# Changing an antibody against an Lrp/AsnC family regulator

The surface this antibody covered on its target, an Lrp/AsnC family transcriptional regulator, centred on two loops. One ran through proline, glycine and arginine into a helix, while the other was rich in aromatic residues and flanked by strands. Every structure and outcome here was computed, and none was measured.

Target sequence: MDKPMQKYLVLIKTRPGRGGEFWEDFQKIPDQPMNGVSIESSWSLYGYWDFLLLFQADSNENSLHFIGEVLRKVRGIAKTSTSPMTALKKFGKM

Starting antibody Fv: VH: EVQLQQSGAEVVRSGASVKLSCTASGFTSNDIIFHWVKQRPEKGLEWIGWIDNEGETSYVPKFQGKATMTADTSSNTAYLQLSSLTSEDTAVYYCNALSFDETKLYNYWGQGTLVTVSA VL: DIVMTQSQKFMSTSVGDRVSITCKASQNILNFVAWYQQKPGQSPKLMIYSASNRYTGVPDRFTGSGSGTDFTLTISNMQSEDLADYFCQQYFDEPLTFGAGTKLELK

Predicted complex (target, then binder):
Amino acid sequence: MDKPMQKYLVLIKTRPGRGGEFWEDFQKIPDQPMNGVSIESSWSLYGYWDFLLLFQADSNENSLHFIGEVLRKVRGIAKTSTSPMTALKKFGKM
Amino acid sequence: EVQLQQSGAEVVRSGASVKLSCTASGFTSNDIIFHWVKQRPEKGLEWIGWIDNEGETSYVPKFQGKATMTADTSSNTAYLQLSSLTSEDTAVYYCNALSFDETKLYNYWGQGTLVTVSA
Amino acid sequence: DIVMTQSQKFMSTSVGDRVSITCKASQNILNFVAWYQQKPGQSPKLMIYSASNRYTGVPDRFTGSGSGTDFTLTISNMQSEDLADYFCQQYFDEPLTFGAGTKLELK
């Protein structure tokens, strides 16, 4: 597919005591959970937010579908914050 | 100013029930989660469970049947009812309110309520 | 249940010392650890959450570190008002569980 993909950052706050069940369920999500969406990476965070998810979607509509139909069905989520991203400088060797 | 005010000390007979309250004031968010924690001397801190502003609850299994949590969202008051009291229930009971802003965690504790169970 | 083990029940220290309190989880809990301070007759007070993030108003002499199973609360330049019980607590899985505590005392 030669269609450009938009990158998105999702910050995830889990309810106290539900971080483990979130992580268990999230690990079961495939790398391409739906047409036009691809999960790039996930991270455990230090601070207010508990997890970070990077994904790509071929449209804002598909990004919202992924959030609403896939991510929001994962147990233990209290809040999410989604931001589209624009690439800047890439540091290091590629 | 954020405050959690708990109800006063209780002396109750074995086998009876007691209902404790915890009222939150000064929070800027409607999303308050109340946790209940039991503390006995030399036994440490024991988490009982939580109740949120939608009435959803979770209990530690050993407290299921012993403890019942309810809440009144109009007054930001959480309640902990303890039933079939025994000497093992003599403790200080704390409420702990958590509220999640877009950018900040709010974590406040009540002053504790001493429950004494007599024979 | 996830067991949080604080191997030292109390520690003797002096004002100005650097004090490290350890806590070990019975399984990987990522960074889902909080540290609480409790003084006699008072309720617990949140000091650190997410293993290393200081709660609002906590002095920067308190630092948290670790991930996975091994966690540390460090107090640099210990002050007399820091004499208290310190509890670690995991919030990775229910039931939420506390360590047994470490009491700081003056030498």

Numbering is sequential along each chain. Antibody residues are marked VH or VL, and unmarked residues belong to the target. At the start, VL CDR-L3 followed the backbone from G17 to G20, VH CDR-H2 met R15, and VH CDR-H3 reached Y48 and K79. VL CDR-L1 and CDR-L2 covered the aromatic loop around Y46 and G47.

Round 1. VH F100L/VL F92P was predicted to weaken binding greatly. VH F100 had rested against K13, P16 and Y48, while VL F92 had made backbone hydrogen bonds with G19 and G20. The variant had no reliable bound structure. Proline lacks an amide hydrogen and may have disrupted that backbone pairing, but this round could not separate the two changes.

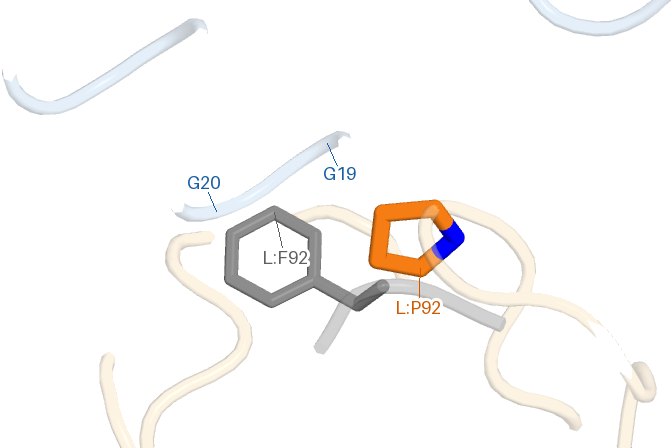
VL F92P beside target G19 and G20, with the old side chain gray, the new one orange and target residues blue. Dashes in these pictures mark polar contacts in a single prediction; the text counts only contacts that most of the models share.

Round 2. With VL E94V, the computed verdict was severe impairment. The CDR-L3 glutamate had formed a salt bridge with R18 and a backbone hydrogen bond with G17. With valine, the antibody could not be placed with confidence, leaving the cause uncertain. Branching so close to the backbone may have strained the loop.

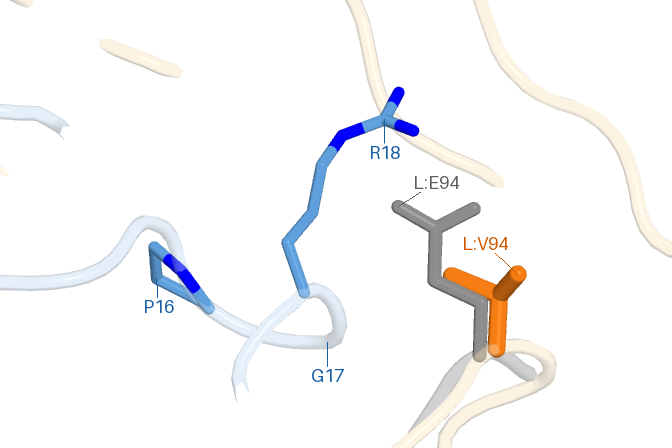
VL E94V with target P16, G17 and R18.

Round 3. Where VL A51F was made, predicted affinity slipped. This CDR-L2 alanine had only grazed Y46, and the variant yielded no dependable complex. The position perhaps had too little room for a phenyl ring.

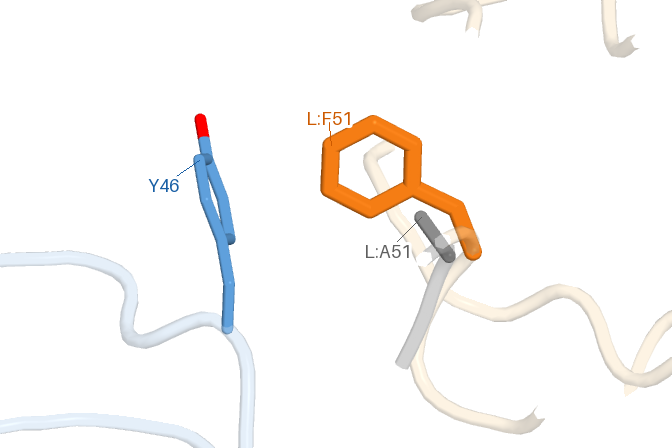
VL A51F near target Y46.

Round 4. VL N31A was predicted to benefit binding, and it became the current lead. The CDR-L1 asparagine had hydrogen-bonded to the backbone of L45 and leaned on Y46. Alanine gave up the bond but kept the Y46 contact, which VL S67 now shared. A smaller side chain may have let the tyrosine settle closer.

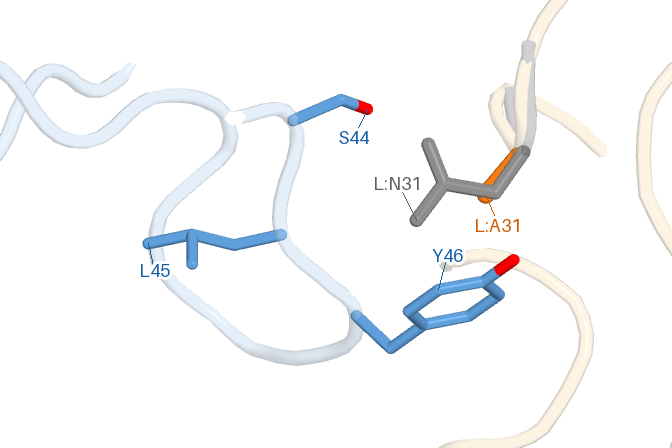
VL N31A with target S44, L45 and Y46.

Round 5. VH E102M yielded a binder modelled as roughly equivalent to the current lead and was not kept. The CDR-H3 glutamate had brushed Y48 and W49, whereas methionine lay against W49. Methionine generally suits aromatic neighbours, but this contact brought no evident gain.

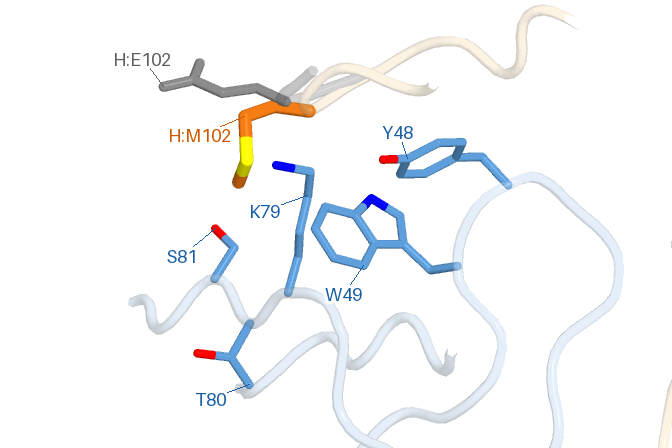
VH E102M with target Y48, W49, K79, T80 and S81.

Round 6. VL L96A sharply weakened predicted binding. The CDR-L3 leucine had made only light contact with P16 and G17, yet no convincing complex emerged without it. This position typically lies where VH meets VL, so its bulk may have supported the binding site from beneath.

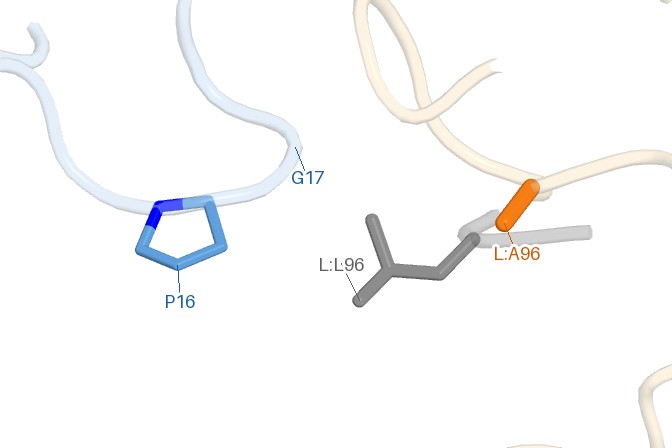
VL L96A near target P16 and G17.

Round 7. For VL S50D, the predicted verdict was major impairment. The CDR-L2 serine had nestled against Y46 and G47 and hydrogen-bonded to the G47 backbone. Aspartate left the binding mode unresolved. Burying a negative charge near backbone carbonyls and the target's own D50 was plausibly costly.

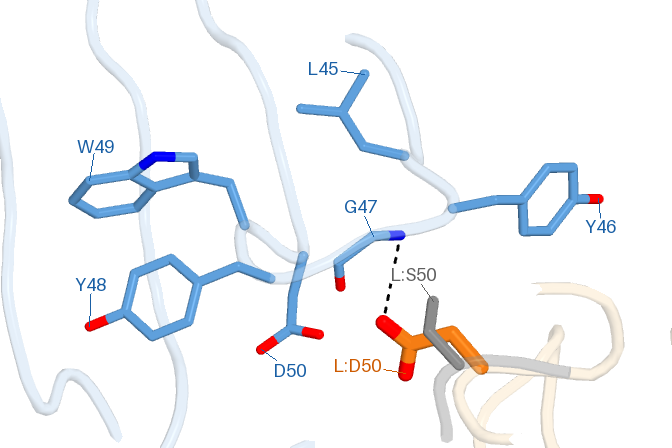
VL S50D beside the target stretch from L45 to D50.

Round 8. With VL L96Y, computed affinity fell steeply. Tyrosine replaced the leucine that skimmed P16 and G17, and again no trustworthy complex resulted. Together with round 6, this suggested a space fitted to a medium-sized aliphatic side chain.

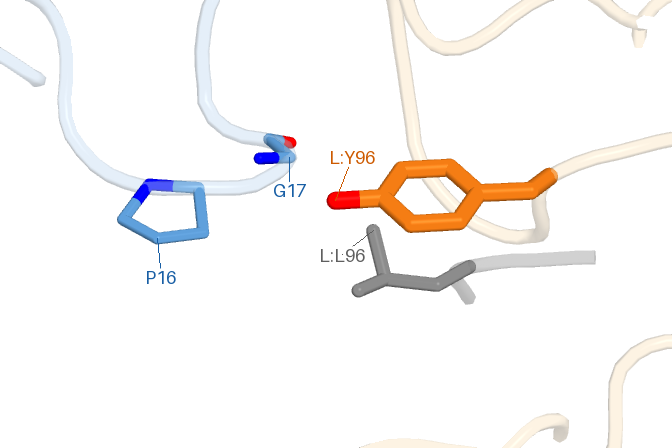
VL L96Y near target P16 and G17.

Round 9. VH D101E/VL L30W was expected to be detrimental relative to the current lead. VH residue 101 lost its backbone hydrogen bond to Y48, and the VL tryptophan met W23 and S44 where leucine had met F51. CDR-H3 appeared to rearrange, with VH E102 making backbone hydrogen bonds to Y48 and K79, and VH T103 touching Y48. These new contacts evidently did not compensate, and either change could have been responsible.

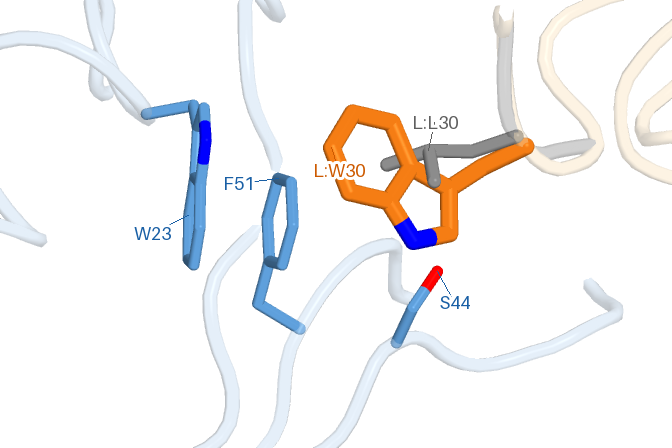
VL L30W with target W23, S44 and F51.

Round 10. VH L98E/VL D93S yielded a much tighter predicted binder, which became the current lead. Both positions stayed peripheral, VH 98 near P16 and VL 93 near G17 and G20. Elsewhere, VH D31 gained a salt bridge with K79, and VH I33 and VH H35 closed on P16. The contacts of VH D101 with Y48, VL N53 with G47 and VL Y91 with P16 receded. Removing the VL aspartate may have eased repulsion from E21, but neither change was tested alone.

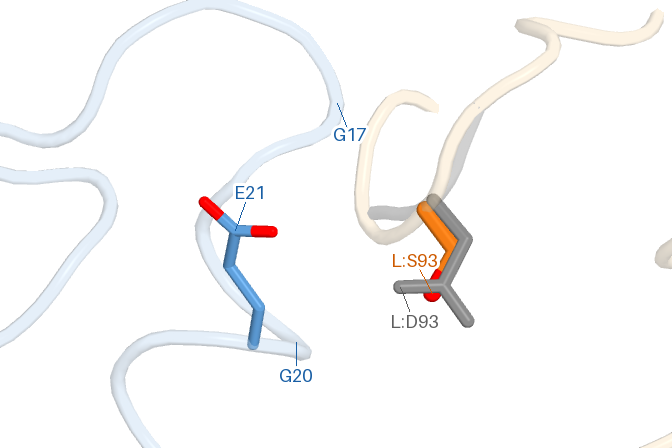
VL D93S with target G17, G20 and E21.

Round 11. VH K104T left predicted binding essentially unchanged and was set aside. Lysine and threonine both only brushed Y48, suggesting that this CDR-H3 position needed neither length nor charge.

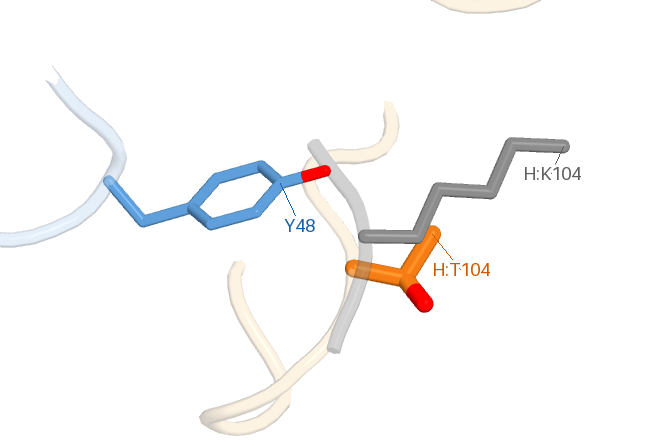
VH K104T near target Y48.

Round 12. When VH F100L was introduced alone, the computed verdict was improvement, making it the current lead. Phenylalanine had by then been resting on Y48 and W49. Leucine gave up that packing, kept the backbone hydrogen bond to K79 and added one to Y48. VH E102 took up contact with Y48 as VL Y49 lost it. The smaller residue may have let the CDR-H3 backbone seat better. This also pointed to the proline as the likelier problem in round 1, although the background had since changed.

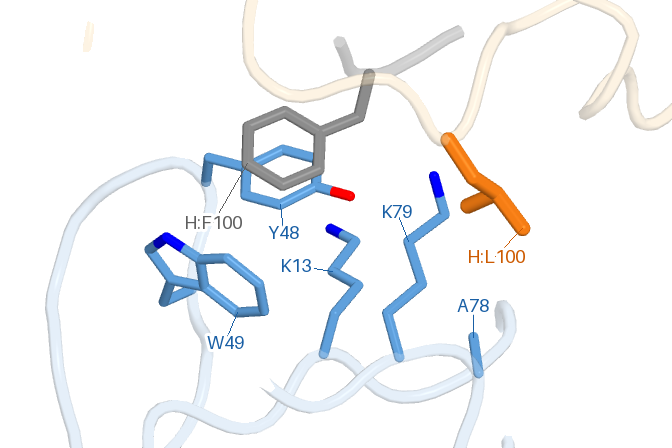
VH F100L with target K13, Y48, W49, A78 and K79.

Round 13. With VH E56D, modelled affinity was preserved, and the current lead stood. The CDR-H2 glutamate had formed salt bridges with R15 and R18, while the shorter aspartate reached only R18. The nearby VH D52 may have been partner enough for R15.

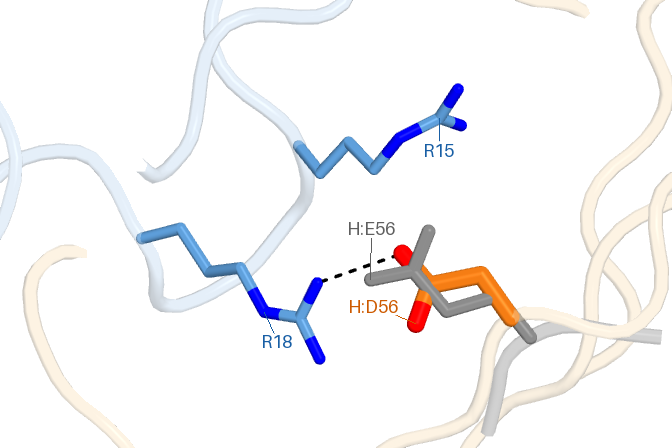
VH E56D with target R15 and R18.

Round 14. VH T103S was predicted to be neutral and was not adopted. Neither residue made lasting contact with the target, so trimming a methyl group from this part of CDR-H3 probably mattered little.

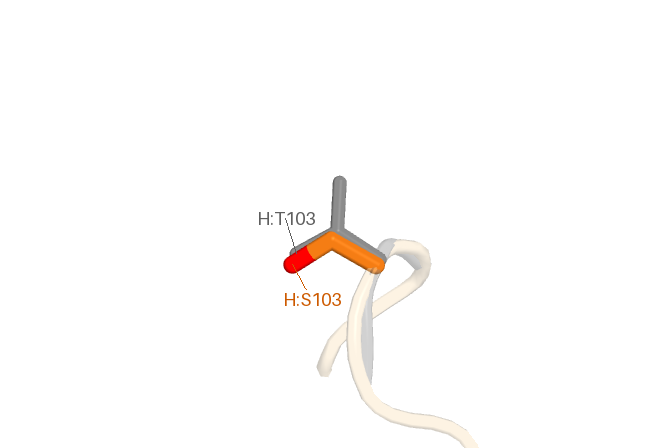
VH T103S, with no target residue close enough to be drawn.

Round 15. VL L30M gave a binder computed to be on a par with the current lead and was not retained. Methionine kept leucine's contact with F51 and also reached W23. Either flexible hydrophobic side chain seemed to suit this aromatic patch.

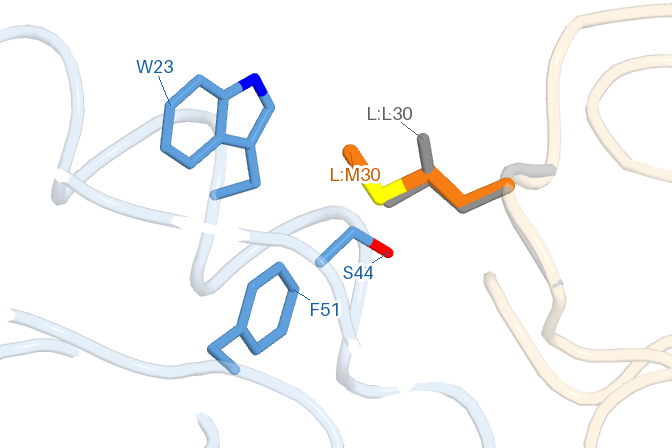
VL L30M with target W23, S44 and F51.

Round 16. VL N53T left expected binding about where it was and was not carried forward. Threonine preserved the CDR-L2 asparagine's hydrogen bond to the G47 backbone and added some packing there. Both small polar residues apparently did the same job.

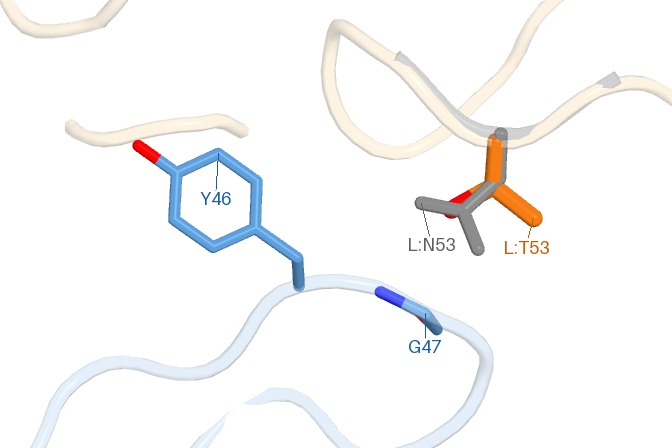
VL N53T with target Y46 and G47.

Round 17. For VL E94L, the predicted verdict was no real change, so the current lead remained. Leucine kept the backbone hydrogen bond with G17 and still lay against G17 and R18. The R18 salt bridge disappeared, as did VH W50's packing with P16 and R18. The charge was therefore dispensable here, which suggested that valine's shape had been the trouble in round 2. However, the two were tested on different backgrounds.

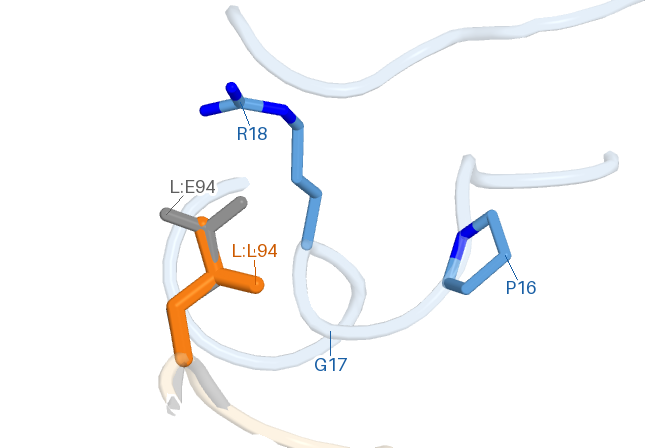
VL E94L with target P16, G17 and R18.

The best design overall came from round 12 and carried VH L98E/F100L and VL N31A/D93S. It was predicted to bind far better than the starting antibody, with a confidently modelled interface.

Final sequence: VH: EVQLQQSGAEVVRSGASVKLSCTASGFTSNDIIFHWVKQRPEKGLEWIGWIDNEGETSYVPKFQGKATMTADTSSNTAYLQLSSLTSEDTAVYYCNAESLDETKLYNYWGQGTLVTVSA VL: DIVMTQSQKFMSTSVGDRVSITCKASQNILAFVAWYQQKPGQSPKLMIYSASNRYTGVPDRFTGSGSGTDFTLTISNMQSEDLADYFCQQYFSEPLTFGAGTKLELK

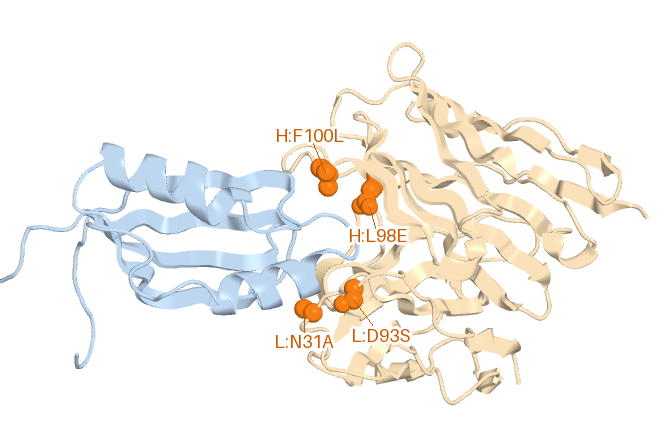
The final complex, with the target pale blue, the antibody pale orange and the side chains that differ from the start as orange spheres.

For this target, the predictions favored backbone pairing supported by well-fitted side chains. VL Y91, F92 and E94 hydrogen-bonded along G17, G19 and G20, with leucine also acceptable at VL 94. VH I33, H35 and W50 surrounded P16 together with VL L96, where leucine was preferred to both a smaller and a larger residue. Acidic VH D31, D52 and E56 met the basic K79, R15 and R18.

Around the aromatic loop, the predictions favored modest size: alanine at VL 31 and 51, serine at VL 50, a small polar residue at VL 53, and leucine at VH 100 beside Y48 and K79. Target F51 was covered by VL F32 and by leucine or methionine at VL 30. VH L98E and VL D93S were supported only as a pair.

The predictions argued against aspartate at VL 50, a bulky ring at VL 51, alanine or tyrosine at VL 96, valine at VL 94 and, less certainly, proline at VL 92. The VH D101E/VL L30W pair was also one to avoid.